Scientist: The target is an ArsR-family DNA-binding transcriptional regulator from Actinomycetes: MTTYPTDAWAALGDPRRREIVERLADRPQTVAELTGELPISQPAISQHLKVLRDSELVSFRPDGARRVYQLRPDGIAALRADLDRFWSSALANFKQLADAEAASPKEK

The starting nanobody, numbered sequentially along its chain, is: EVQLVESGGGLVQAGGSLRLSCVASGIKLSLLLAAWYRQPPGNERDWVATIFLGKPYYADSVKGRFTVSRDNAKNTLYLQMNSLEPEDTATYYCWDFTYGIWGQGTLVTVSS

Structure prediction before any mutation:
Amino acid sequence: MTTYPTDAWAALGDPRRREIVERLADRPQTVAELTGELPISQPAISQHLKVLRDSELVSFRPDGARRVYQLRPDGIAALRADLDRFWSSALANFKQLADAEAASPKEK
Amino acid sequence: EVQLVESGGGLVQAGGSLRLSCVASGIKLSLLLAAWYRQPPGNERDWVATIFLGKPYYADSVKGRFTVSRDNAKNTLYLQMNSLEPEDTATYYCWDFTYGIWGQGTLVTVSS
Repeated sequence: MTTYPTDAWAALGDPRRREIVERLADRPQTVAELTGELPISQPAISQHLKVLRDSELVSFRPDGARRVYQLRPDGIAALRADLDRFWSSALANFKQLADAEAASPKEK
Repeated sequence: EVQLVESGGGLVQAGGSLRLSCVASGIKLSLLLAAWYRQPPGNERDWVATIFLGKPYYADSVKGRFTVSRDNAKNTLYLQMNSLEPEDTATYYCWDFTYGIWGQGTLVTVSS
């Protein structure tokens, strides 16, 4: 049985989901608030949040007709546990991602 | 303008210390993952140290000698480098995972 950390790392491969996680790391937010802060359409944000929920990285609580999303503590702890346990291979993945970003012609 | 600017590099004798700074502007430095890499002359860029959601991680070659930290109020990532060896000679780069950007680098030269 695969652990949730593998699914969570795959979910963070998308830069738009990384930006959503950044905003939720700062504070809990609704889809409307995220749409106001990010250059991402509201339907796309809702879809990204579903992926993040399915990967156990975010949860929500109801607030009237709206959902307030936040980082899920158990999901964050699982990512950290992965790094503690698998840091050599996780760091190789970070290096490969960083090397791919460095090869981009866009540097400023 | 969005950028990362490294500073603090220079020439140092083996056994010495340097502290590198990486100041982010135009963005908030990633809370998720920020890292230091280095490129020795004529070689590929190698991972050095990472802060992931507040927890530091280090390459084996620098463990115990280097310390990564951040100051959120100053939007700055630091690398404290102690017990420097000639093999640490490299251009050091700061990297932000969320936005996928690099700094321009700061050169560290360690003489024997």

Colleague: All structures and binding outcomes here are model predictions, not assay measurements.

Scientist: What does S30Y+F97Y do to the nanobody?

Colleague: Predicted binding is weaker. In the starting design, S30 in CDR1 hydrogen-bonds to target E22, while F97 in CDR3 lies against target R18 and L97. The variant cannot be placed reliably, so neither tyrosine can be singled out.

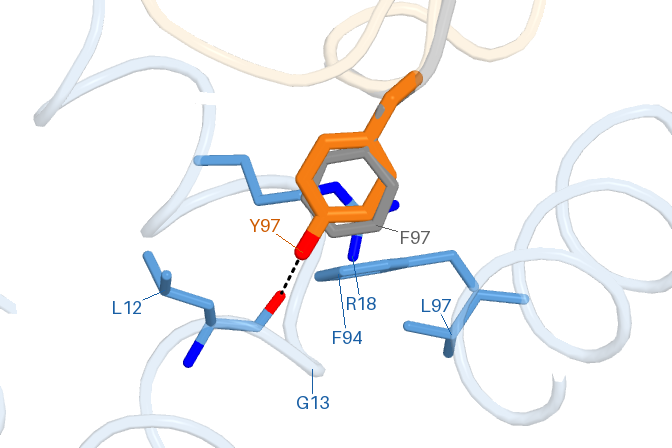
F97Y near target L12, R18, F94 and L97, with the old side chain gray, the new one orange and target residues blue. Dashes in these pictures mark polar contacts in a single prediction; only those that persist from model to model count as bonds in the text.

Scientist: And G100E, in CDR3?

Colleague: The modelled interface improves. Glycine only grazes target E101, whereas glutamate rests against target R18 and forms a salt bridge, a charge pairing that plausibly explains the gain. The pose also shifts: binder F97 trades target L97 for F94, binder Y99 gains a hydrogen bond to target E19, and binder W95 leaves target A98. This variant becomes the reference, the design to beat.

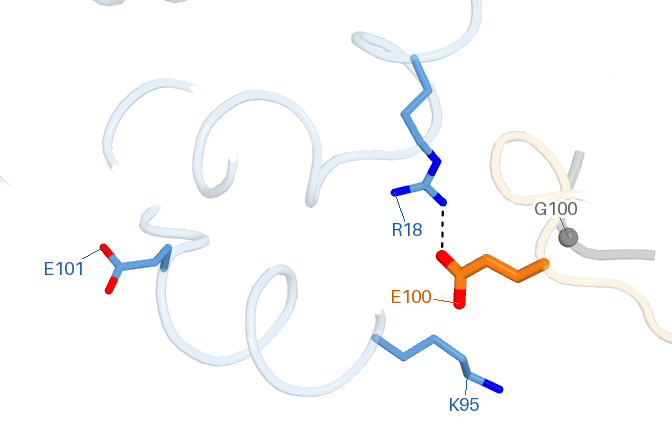
G100E with target R18, K95 and E101.

Scientist: How does F52E+F97Y compare?

Colleague: It is far less likely to bind, by the model, and has no dependable pose. The reference's F52, in CDR2, sits against target W9, L79, R80 and L83. Putting a charge on that largely oily patch could be costly, though F97 changes too.

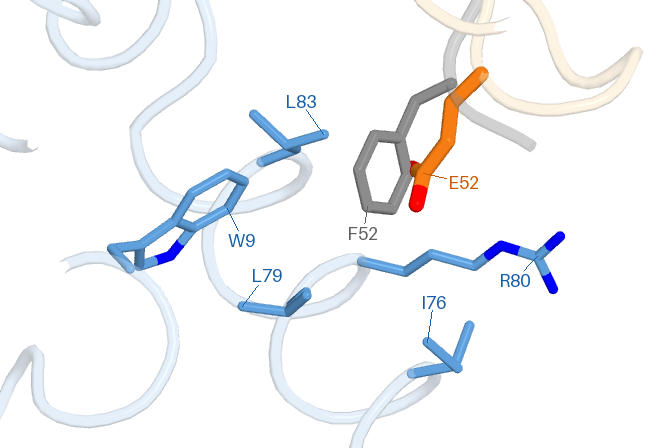
F52E overlaid on the reference pose, with target W9, L79, R80 and L83.

Scientist: What about S30G+T98P?

Colleague: Predicted affinity decreases sharply, and the model settles on no clear pose. Binder S30 and T98, in CDR3, both hydrogen-bond to target E22, and T98's backbone bonds to target R18. The substitutions remove both hydroxyls, and proline also constrains the loop; either effect could matter.

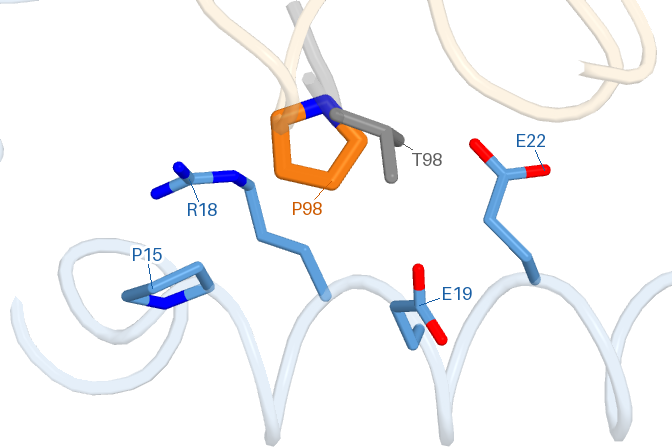
T98P placed on the reference pose beside target R18, E19 and E22.

Scientist: And L31D, in CDR1?

Colleague: The calculation disfavors it. Leucine lies against target D26 and makes a backbone hydrogen bond to target E22. Aspartate keeps that bond but brings a negative charge close to both acidic residues. Repulsion probably outweighs the contacts that binder W95 and W102 gain with target A98.

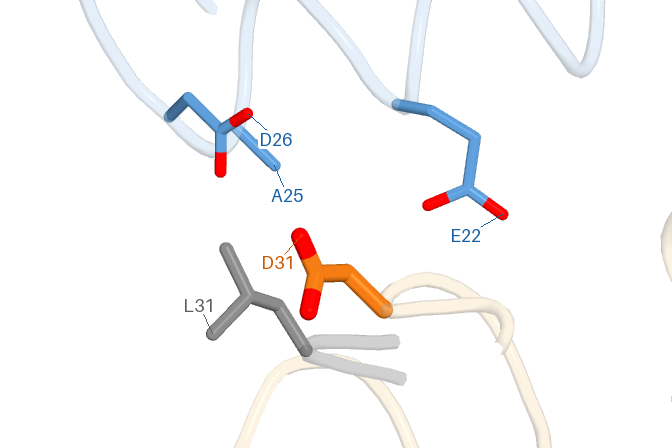
L31D with target E22, A25 and D26.

Scientist: What happens with Y58R+T98I?

Colleague: The modelled interface deteriorates greatly. Binder Y58, in CDR2, only brushes target W87, while T98 is closely engaged with target R18 and E22. Isoleucine keeps threonine's branching but lacks the hydroxyl for E22. That is a possible cause, but the pose is uncertain and the arginine may contribute.

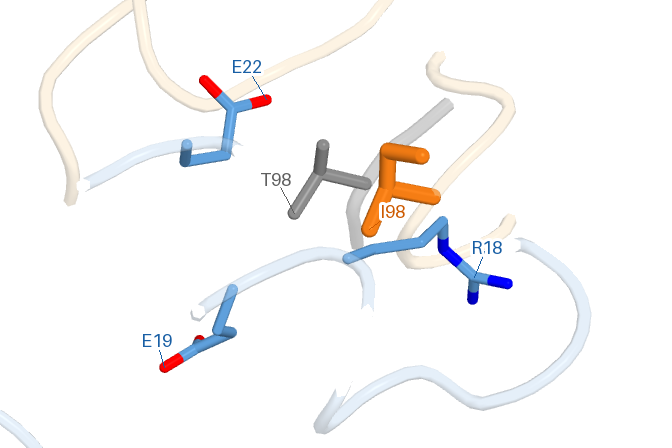
T98I superimposed on the reference pose, with target R18, E19 and E22.

Scientist: How about S30D+A59I?

Colleague: Predicted binding is much weaker, with no trustworthy pose. Aspartate replaces the serine that bonds to target E22, which could set one acid against another. Binder A59, in CDR2, has only marginal contact with target W87, and the effect of enlarging it cannot be separated out.

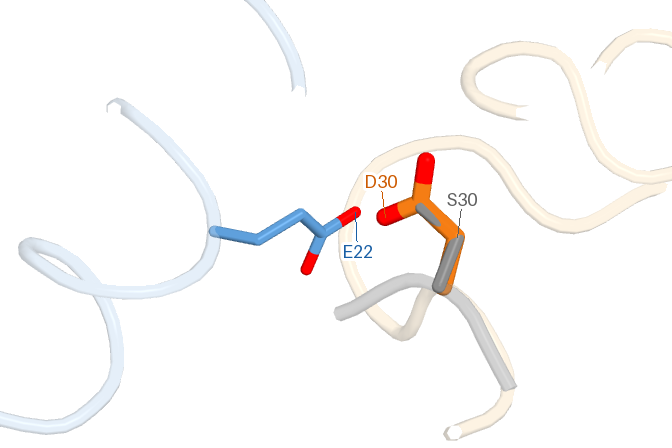
S30D laid onto the reference pose next to target E22.

Scientist: What does L31M+L33P give?

Colleague: It is strongly disfavored by the calculation, which cannot position it with confidence. In the reference, these CDR1 leucines contact target D26 and F94, respectively. Proline at 33 removes a backbone hydrogen-bond donor and might distort the loop, though the methionine is not tested alone.

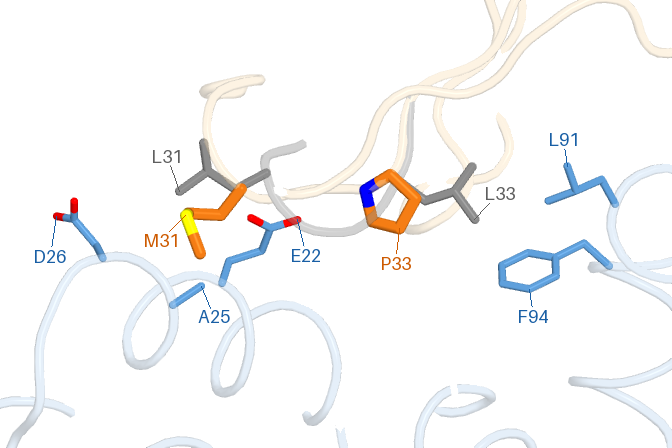
L31M+L33P overlaid on the reference pose, with target E22, D26 and F94.

Scientist: And L31G+L33M, at the same positions?

Colleague: Predicted affinity falls steeply, again without a reliable pose. Glycine leaves no side chain to meet target D26, and methionine offers target F94 a more flexible partner. With no proline here, the two variants together suggest that at least one leucine matters for its own shape.

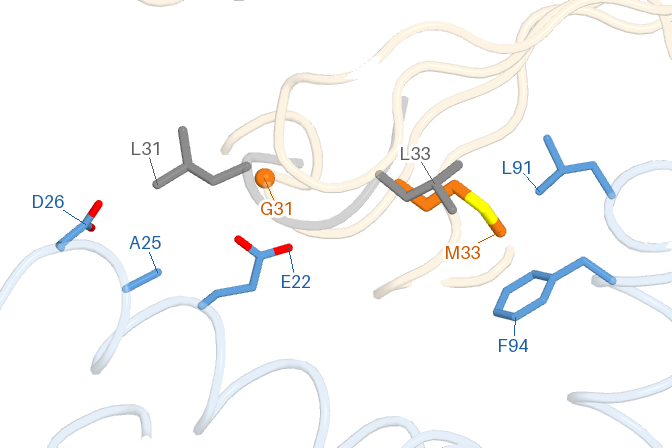
L31G+L33M with target E22, D26, L91 and F94.

Scientist: What about L32I+F52A?

Colleague: By the model, it is more likely to bind, and it becomes the reference. At CDR1 position 32, leucine contacts target L12 and V21, with a backbone bond to E22. Isoleucine loses L12 and that bond, but fits against target W9, R18, V21 and E22. Alanine at 52 gives up the ring's packing and just skims target L83.

Meanwhile, binder L53 moves from target I76 onto L79 and R80, binder Y57 gains a hydrogen bond to target D84, and binder L31 loses its packing on target D26. Removing the ring may let CDR2 settle differently, but these substitutions are not separated here.

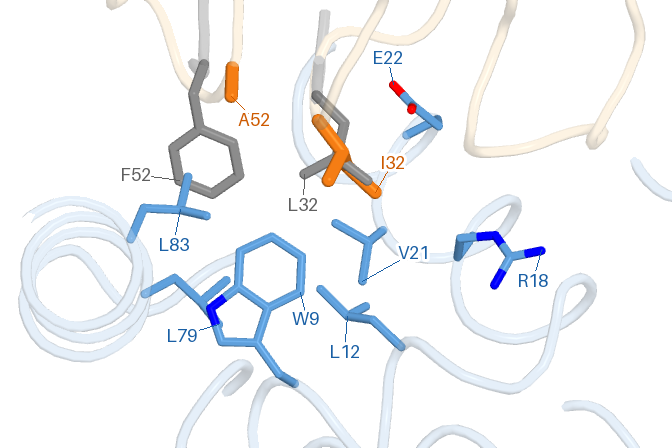
L32I+F52A with target W9, L12, R18, V21, E22, L79 and L83.

Scientist: How does L53N+K55R fare?

Colleague: Binding is predicted to be far weaker, and the pose is unresolved. In CDR2, L53 nestles against target L79 and R80, and K55 forms a salt bridge with target D84. Arginine keeps the charge, so the polar asparagine on a greasy surface is the likelier cause, though that is an inference.

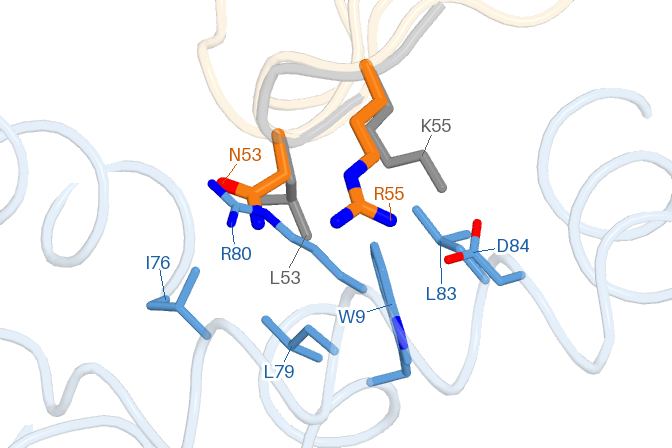
L53N+K55R placed on the reference pose, with target L79, R80, L83 and D84.

Scientist: And L53F+F97A?

Colleague: The modelled interface deteriorates. Phenylalanine at 53 keeps target L79 and R80 and adds I76, but loses the backbone bond to R80. Alanine at 97 retains target F94 and the backbone bond to R18, yet no longer packs against target R18 or L97. Binder I32 also loses target W9. Either substitution could be responsible.

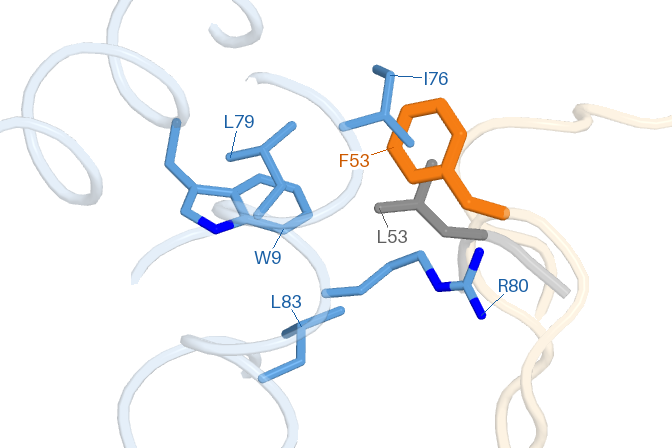
L53F with target W9, I76, L79 and R80.

Scientist: What comes of T98I+Y99W?

Colleague: The model makes it much less likely to bind and finds no convincing pose. In the reference's CDR3, T98 hydrogen-bonds to target E22 and Y99 to target E19. Both hydroxyls disappear, and the larger, oilier replacements probably suit this acidic stretch poorly.

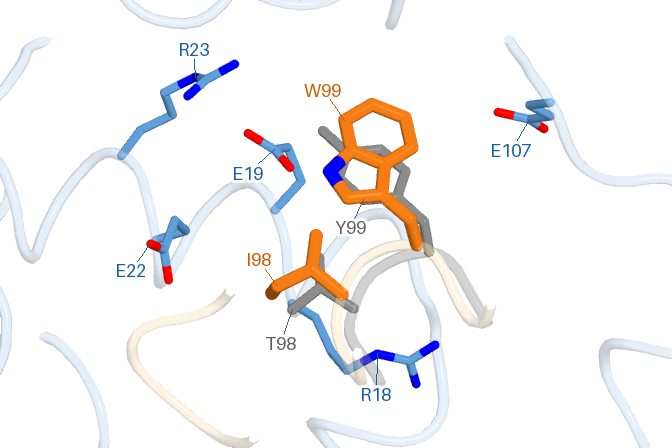
T98I+Y99W superimposed on the reference pose, with target R18, E19, E22 and R23.

Scientist: What about L53Y alone?

Colleague: Predicted affinity decreases. Tyrosine reaches target I76 and still touches R80, but loses L79 and the backbone bond to R80. Both aromatic replacements lose that bond, which suggests that leucine's size lets the loop sit better.

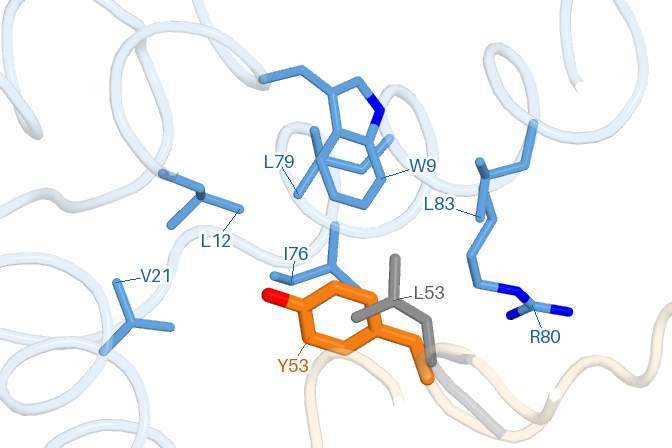
L53Y with target I76, L79, R80 and L83.

Scientist: And I32L+F97Y?

Colleague: Predicted binding is stronger, making this the reference. Restoring leucine at 32 gives up packing on target W9, V21 and E22, but recovers L12 and the backbone bond to E22. Tyrosine at 97 keeps phenylalanine's contacts with target R18, F94 and L97, and adds a hydrogen bond to the backbone of target L12. Either may help. F97Y's earlier setbacks may therefore reflect its companion substitutions or the different background.

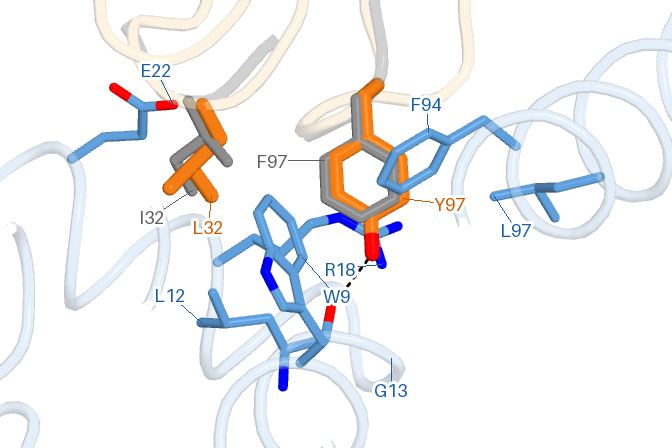
I32L+F97Y with target W9, L12, R18, E22, F94 and L97.

Scientist: How does S30N+L33S do?

Colleague: The calculation disfavors it heavily and yields no credible pose. Asparagine may not reproduce serine's bond to target E22, and serine at 33 offers little hydrophobic surface to target F94. Their shares in the loss are unknown.

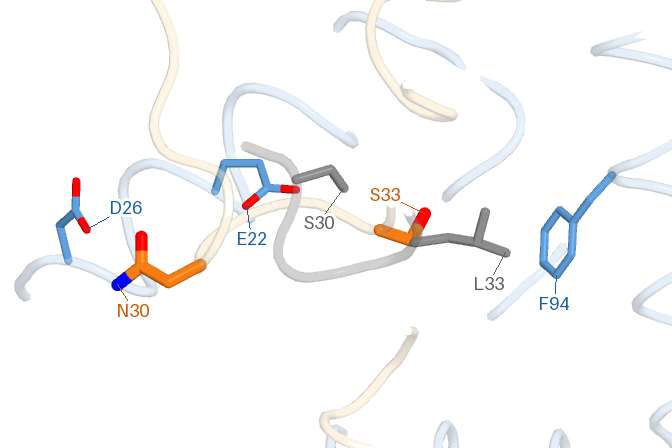
S30N+L33S laid onto the reference pose, with target E22, D26 and F94.

Scientist: Which design is best overall?

Colleague: The one carrying F52A+F97Y+G100E, with leucine back at 32. Its predicted binding is much stronger than the starting design's, although confidence in the interface is only moderate. Its sequence is: EVQLVESGGGLVQAGGSLRLSCVASGIKLSLLLAAWYRQPPGNERDWVATIALGKPYYADSVKGRFTVSRDNAKNTLYLQMNSLEPEDTATYYCWDYTYEIWGQGTLVTVSS

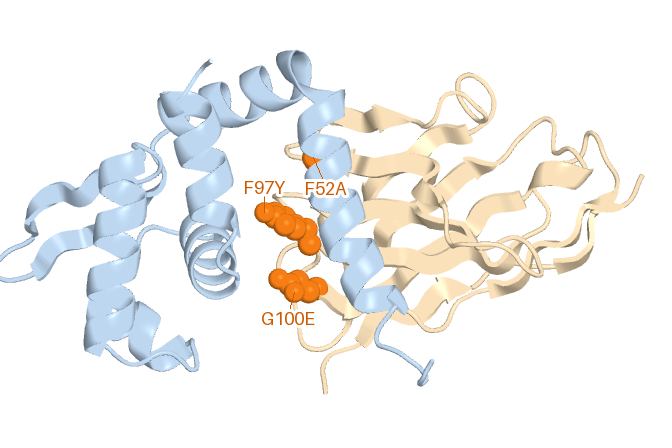
The final complex, with the target pale blue, the binder pale orange and side chains that differ from the start as orange spheres.

Scientist: What does this target want from a binder?

Colleague: The predictions favor polar partners along the target's charged helix: small hydroxyl side chains at binder 30 and 98 for E22, glutamate at 100 for R18, and lysine at 28 for D26. Tyrosine at binder 97 combines packing with a bond to the target backbone.

On the hydrophobic surfaces, they favor leucines at binder 32, 33 and 53, facing target L12, F94 and L79, and a small residue at 52 is accommodated. Binder K55 and Y57 engage target D84. Binder W47 covers target W87 and L91, and W95 and W102 meet target A98, though these tryptophans and K28 are never varied.

The clearest things to avoid are an acid at binder 31, beside target E22 and D26, and tyrosine at 53. Variants that replace binder S30, L33 or T98 are also consistently disfavored, but that evidence comes only from paired substitutions.